Engineer: The target is Activating signal cointegrator: MTSERRPEVHDLKSDPIPFEDAWSGSKKAEVRVNDRNFQVRDWLFVREFREGRVQDREFMARITHIQSGYGLPENLVVLSFQIHEWYVEGQCVTDEQAPVADAYALDIGP

The starting minibinder is: MKKRELFKKAKKEMKKKKSKEERLEVLAEMVELIKEHLDLDDEDDFDFADALVSQFGREYLGDDDISIDDYLQ

The two are predicted to dock like this:
Amino acid sequence: MTSERRPEVHDLKSDPIPFEDAWSGSKKAEVRVNDRNFQVRDWLFVREFREGRVQDREFMARITHIQSGYGLPENLVVLSFQIHEWYVEGQCVTDEQAPVADAYALDIGP
Amino acid sequence: MKKRELFKKAKKEMKKKKSKEERLEVLAEMVELIKEHLDLDDEDDFDFADALVSQFGREYLGDDDISIDDYLQ
Repeated sequence: MTSERRPEVHDLKSDPIPFEDAWSGSKKAEVRVNDRNFQVRDWLFVREFREGRVQDREFMARITHIQSGYGLPENLVVLSFQIHEWYVEGQCVTDEQAPVADAYALDIGP
Repeated sequence: MKKRELFKKAKKEMKKKKSKEERLEVLAEMVELIKEHLDLDDEDDFDFADALVSQFGREYLGDDDISIDDYLQ
């Protein structure tokens, strides 16, 4: 690949646990097989996926950095990303509008 | 309309059309929605818009030269 291409949007699925970790902000990087020629400034549209079905949560993120080498298998990359938009049932929920996502942690007794 | 709806709507409409003429209409419609709902002076919004237009032009029209700049004249 000798010429720079225009940004692309990649449609990805994520298992529930890593999805939740990314959604909450604790996970800021994604390990993937580089079968799509990922580049910095590409977008990731990530959908939560459980038992063969997409769920209600999705996010749109921007790739900010790509790491290879350092003992990684040659077909793997680490994609650093920053989430720009969060969606629940197709409706955008920003950081300012998503505080209720942790409400169950406050309300579950004991 | 946010980035999700723009991406999904464009993808859905493009998959429904079979002719180049119909796909060109979808692309033009998508550009109008982009102009209405995104801030093309913002770098992130511009790059997202360019990604949609160029990617769908390539995938559905077989045209590697289409970009958002073609519609901003």

Analyst: Every structure and binding outcome here is a prediction; nothing is measured.

Engineer: What about F to L at position 48 and A to V at position 51?

Analyst: Binder F48 rests against target V9, W43 and M60, and A51 against P7 and E8. Predicted affinity decreases sharply. No reliable pose emerges; leucine may underfill the hydrophobic patch, or valine may crowd its neighbours.

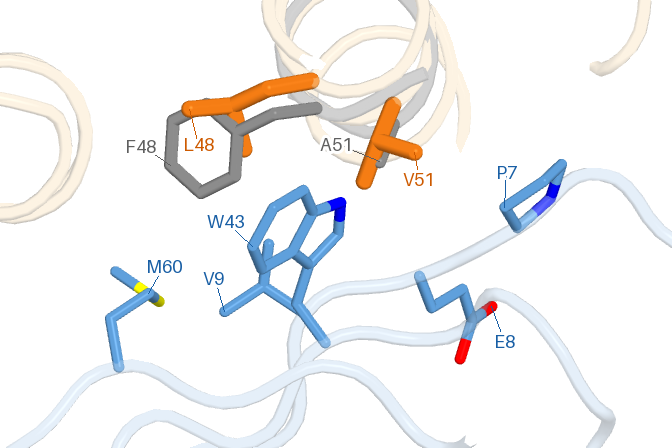
F to L at position 48 and A to V at position 51 near target P7, V9 and W43, with old side chains gray, new ones orange and target residues blue. Dashes in these pictures mark polar contacts in a single prediction; the discussion ignores those that don't recur across predictions.

Engineer: D to N at position 44, S to T at position 67 and D to K at position 69?

Analyst: Binder D44 contacts target W43 and H84 and pairs with R62; S67 meets target R6, which D69 grazes. The variant scores below the incumbent. N44 and T67 keep their packing, but the salt bridge disappears and K69 makes no lasting contact. Losing negative charge near arginines may contribute.

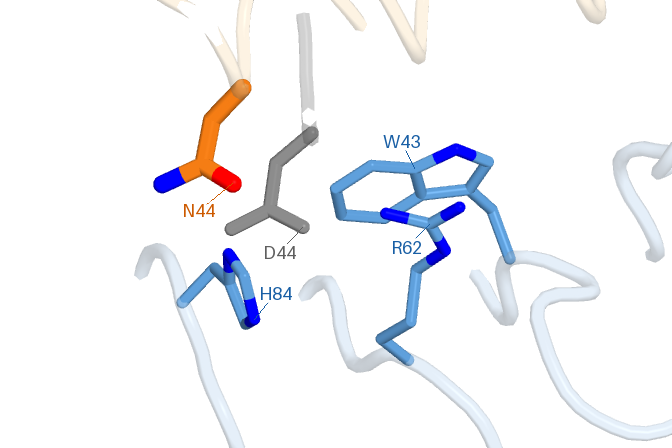
D to N at position 44, beside target W43, R62 and H84.

Engineer: E to R at position 5 and L to A at position 52?

Analyst: These only brush target G90 and V9, respectively. The predicted effect is strongly negative. Neither replacement holds a contact, and binder K2 and K3 lose interactions with target E85 and W43, suggesting that peripheral residues help position the N-terminus.

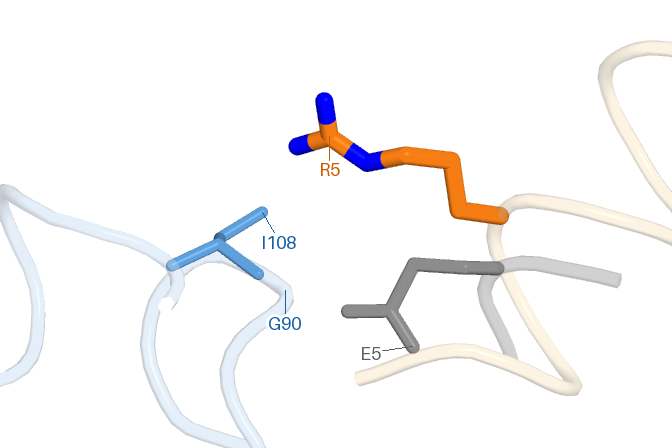
E to R at position 5, near target G90 and I108.

Engineer: F to R at position 7, D to A at position 47 and F to H at position 48?

Analyst: Binder F7 and F48 cover target V9, W43, F45 and M60, while D47 pairs with R41 and R62. This is predicted to destabilize the complex severely. Its placement is uncertain; polar groups probably suit that hydrophobic surface poorly.

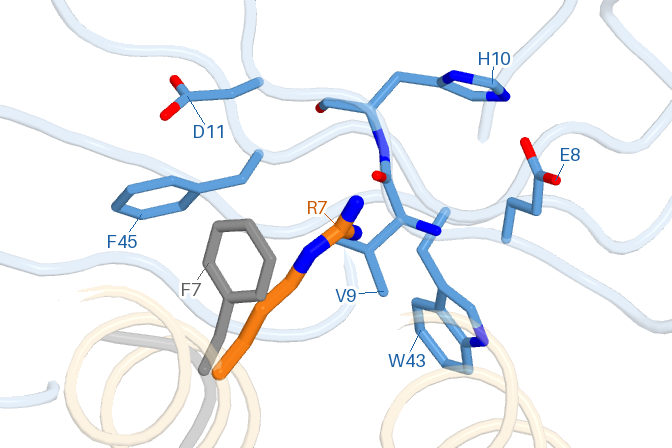
F to R at position 7, overlaid on the earlier pose near target V9, D11 and F45.

Engineer: D to N at position 44, D to G at position 47 and D to K at position 64?

Analyst: Binder D44 and D47 both pair with target R62, D47 also with R41; D64 has no stable partner. Predicted affinity increases, making this the incumbent. N44 hydrogen-bonds to R62, G47 skims the surface, K64 stays free, and binder S54 bonds to target P7's backbone. Shedding crowded acids may help, though N44 also appears in a losing variant and no edit is isolated.

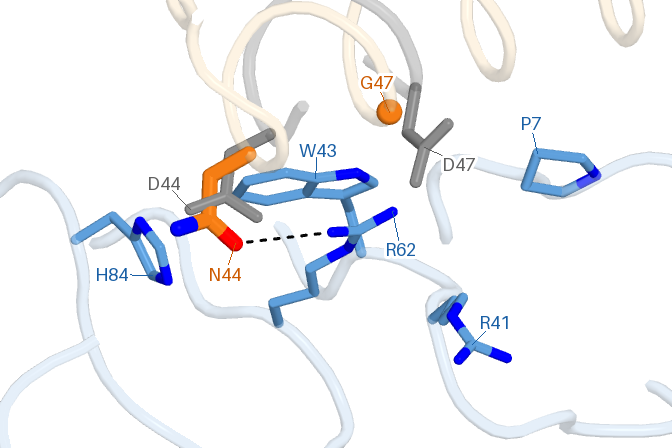
D to N at position 44 and D to G at position 47, near target R41, W43 and R62.

Engineer: R to Y at position 4, E to G at position 43 and A to N at position 51?

Analyst: Binder R4 lies along target F45, Y87 and G90 and pairs with E58. E43 grazes target R41 and R62; A51 meets P7 and E8. The variant scores far below the incumbent. No dependable pose remains, possibly because tyrosine cannot replace arginine's charge.

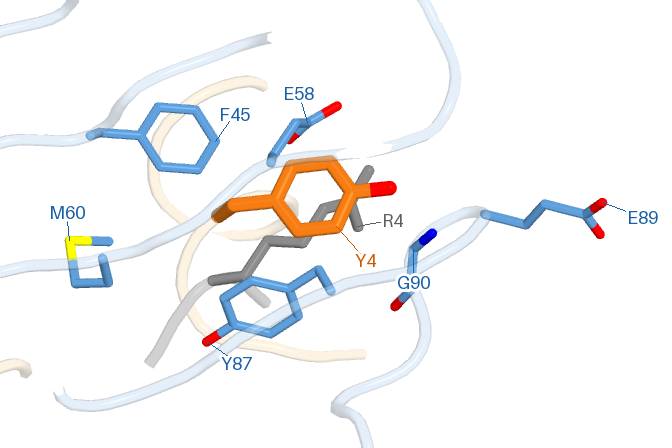
R to Y at position 4, near target F45, E58 and Y87.

Engineer: K to M at position 2, R to F at position 4 and D to Q at position 50?

Analyst: Binder K2 touches target E85 and C92, R4 pairs with E58, and D50 brushes R6 and P7. Predicted affinity decreases steeply. M2 keeps its contacts and Q50 meets P7. F4 still lies against F45 and Y87 but loses E58, so packing alone seems insufficient.

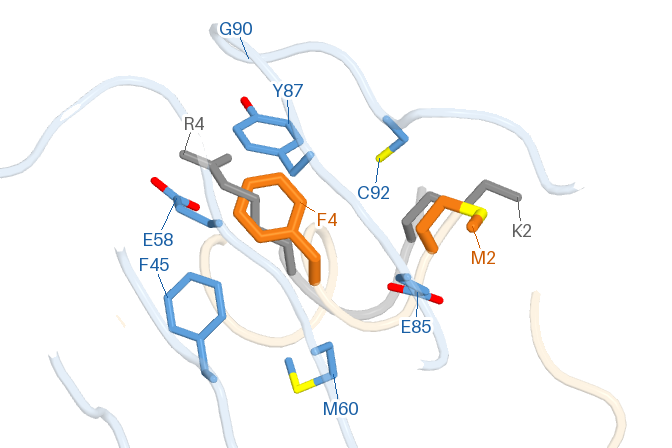
K to M at position 2 and R to F at position 4, near target F45, E58 and E85.

Engineer: R to T at position 4, E to F at position 5 and K to R at position 8?

Analyst: Binder R4 pairs with target E58, E5 skims G90, and K8 sits near the like-charged R47. The predicted effect is heavily negative. T4 bonds to target E85, F5 to Y87 through the backbone, and R8 takes over E58, but binder K2 loses its contacts. This rearrangement apparently cannot substitute for R4.

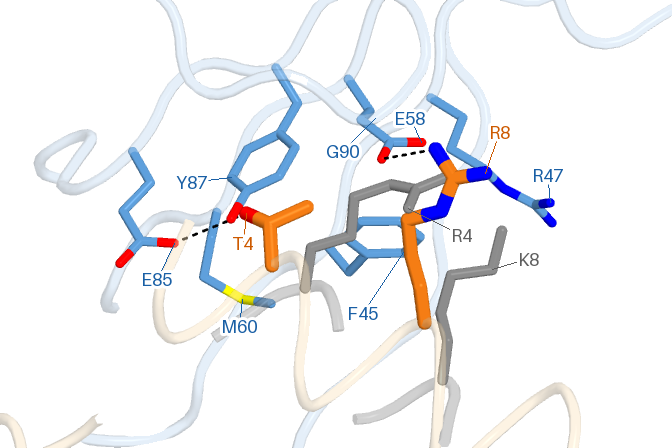
R to T at position 4 and K to R at position 8, near target R47, E58 and E85.

Engineer: K to G at position 2, E to L at position 43 and D to P at position 50?

Analyst: Binder K2 leans on target E85 and C92; E43 grazes R41 and R62, and D50 grazes R6 and P7. These edits are predicted to destabilize the complex greatly. No trustworthy pose forms, perhaps because proline disrupts the binder's third helix.

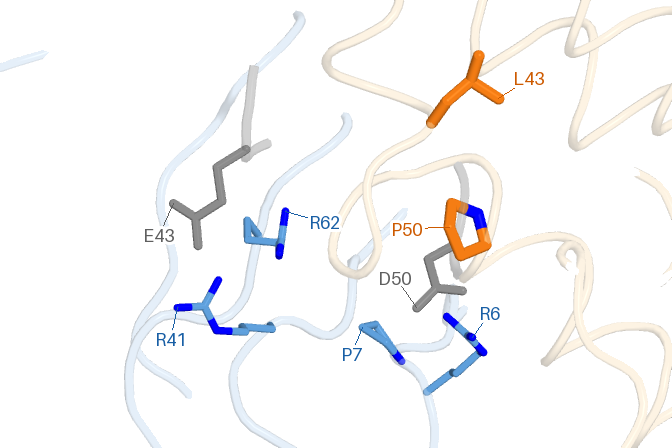
E to L at position 43 and D to P at position 50, near target R6, P7, R41 and R62.

Engineer: D to E at position 65 and S to T at position 67?

Analyst: Both occupy a binder loop, where only S67 meets the target, at R6. Predicted affinity is essentially unchanged, so the incumbent stays. T67 keeps that contact, though binder S54 loses its hydrogen bond. The loop seems to tolerate conservative edits.

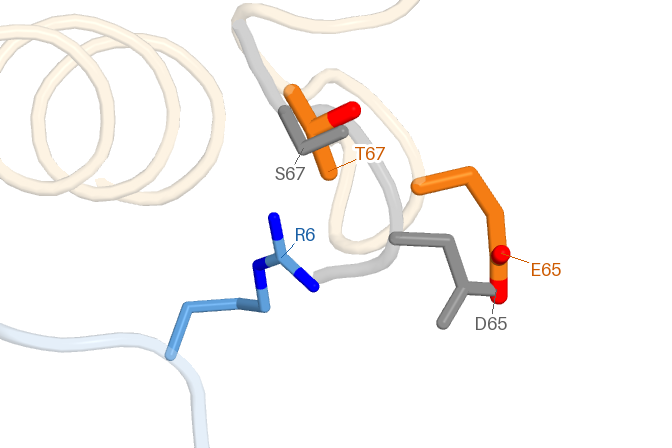
D to E at position 65 and S to T at position 67, with target R6.

Engineer: F to H at position 7 and E to D at position 43?

Analyst: Binder F7 covers target V9 and F45; E43 hardly reaches R41 and R62. The variant scores well below the incumbent. D43 pairs with both arginines and H7 keeps its neighbours, but binder R4 loses G90 and its bond to Y87. Histidine may be too polar here.

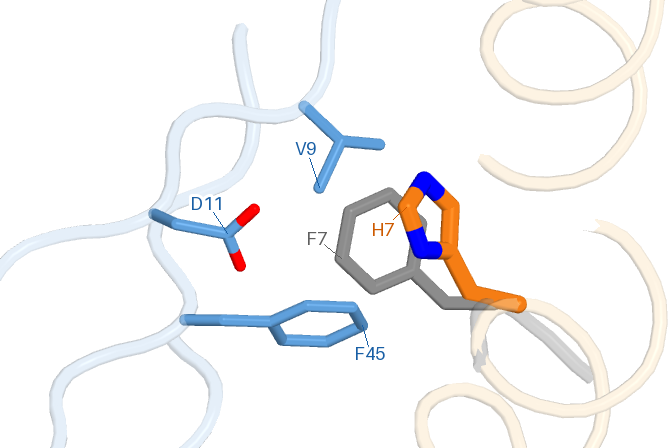
F to H at position 7, near target V9, D11 and F45.

Engineer: F to L at position 7, F to M at position 48 and D to L at position 65?

Analyst: The phenylalanines share target V9, with F7 also on F45 and F48 on W43 and M60; D65 is unengaged. Predicted affinity decreases drastically. The pose is unresolved, suggesting that aromatic shape matters beyond hydrophobicity.

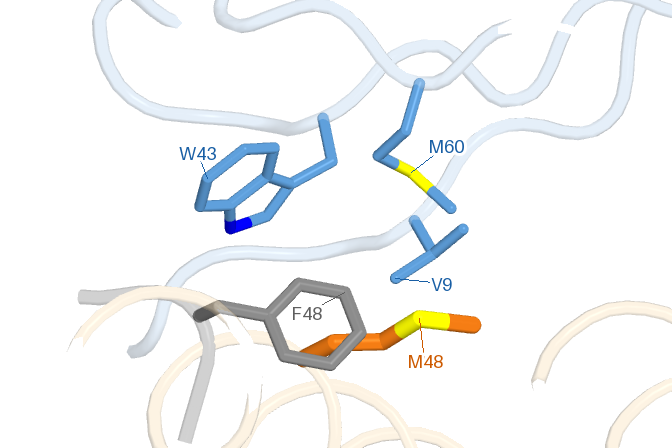
F to M at position 48, near target V9, W43 and M60.

Engineer: K to A at position 3, N to M at position 44 and S to D at position 54?

Analyst: Binder K3 spans target W43 and M60 and pairs with E85. N44 bonds to R62, and S54 to P7's backbone. The predicted effect is severely negative. No convincing pose survives; alanine plausibly sacrifices both lysine's reach and its charge.

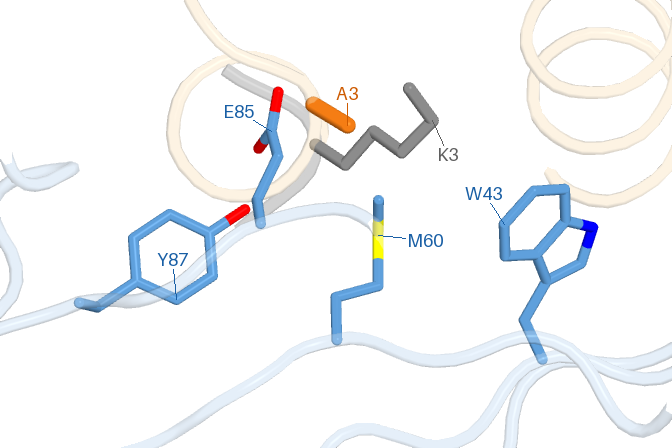
K to A at position 3, near target W43, M60 and E85.

Engineer: E to T at position 43 and G to A at position 57?

Analyst: Binder E43 brushes target R41 and R62; G57 has no persistent contact. The pair is predicted to stabilize the complex and becomes the incumbent. T43 settles against target G109 and P110, binder F46 reaches P110, and N44 bonds to L106's backbone, although S54's hydrogen bond goes. Engaging the target's tail may help, and A57, still unengaged, may stiffen the helix.

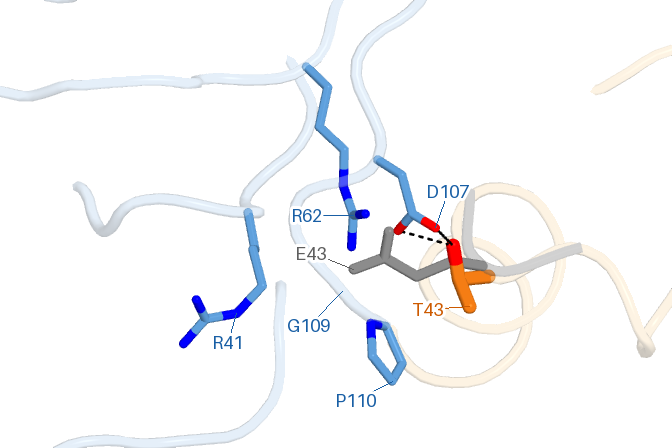
E to T at position 43, near target R41, R62, G109 and P110.

Engineer: F to M at position 46, L to A at position 52 and R to Q at position 58?

Analyst: Binder F46 rests on target P110, L52 grazes V9, and R58 pairs with E8. Predicted affinity decreases substantially. M46 retains P110, but A52 and Q58 disengage, and binder F7 and Q55 lose target F45 and E8. L52 may brace neighbouring side chains.

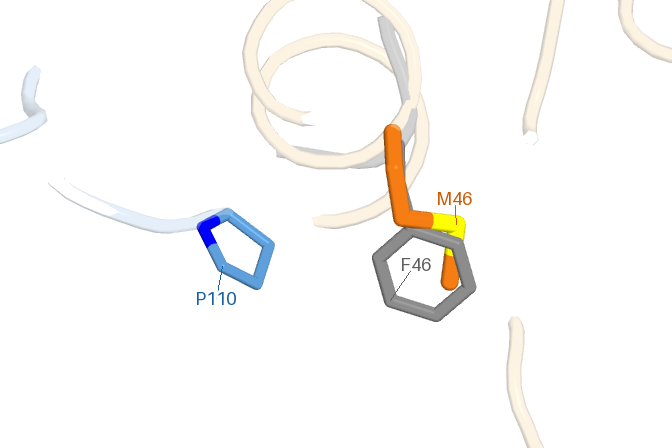
F to M at position 46, beside target P110.

Engineer: F to I at position 46, L to A at position 52 and R to E at position 58?

Analyst: The same contacts with target P110, V9 and E8 are involved. This scores below the incumbent, by a smaller margin. I46 retains P110, A52 disengages, and binder F7 again loses target F45. E58 of the binder now meets target R6, perhaps compensating partly.

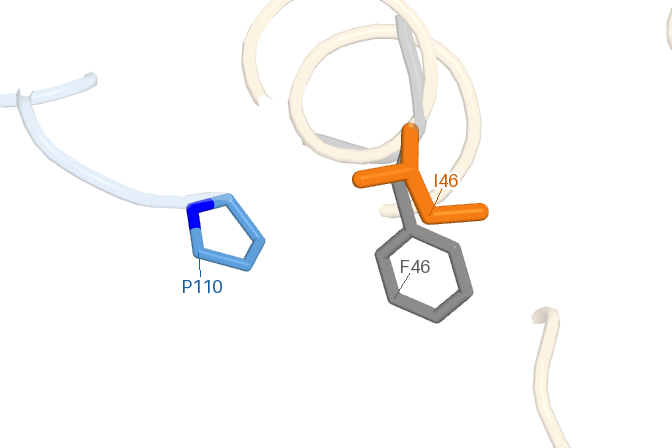
F to I at position 46, beside target P110.

Engineer: Which design is best overall?

Analyst: The one carrying T43, N44, G47, A57 and K64, which scores far above the start: MKKRELFKKAKKEMKKKKSKEERLEVLAEMVELIKEHLDLDDTNDFGFADALVSQFAREYLGDKDISIDDYLQ

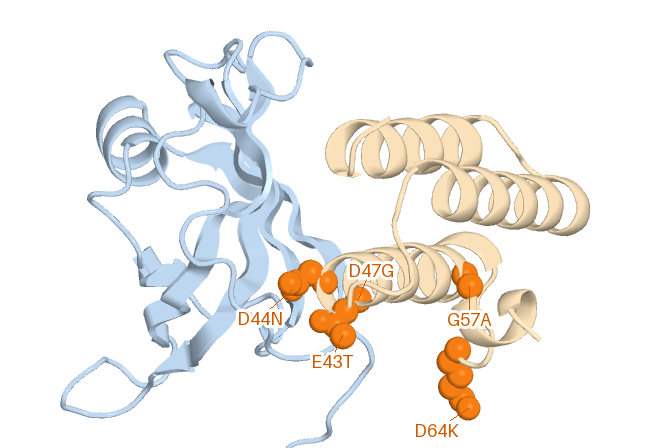
The final complex, with the target pale blue, the binder pale orange and changed side chains as orange spheres.

Engineer: What does this target want from a binder?

Analyst: The predictions favor aromatic rings at binder positions 7 and 48 over target V9, W43, F45 and M60, flanked by long, positive K3 and R4 reaching target E85 and E58. They favor small residues at binder positions 47 and 51, and neutral polar T43 and N44, which with F46 engage the target's tail.

They disfavor polar or aliphatic replacements for F7 and F48, removing R4's charge, trimming L52 and putting proline in the helix. Extra salt bridges to target R41 and R62 promise no predicted gain. Because edits always come in groups, each preference remains an inference.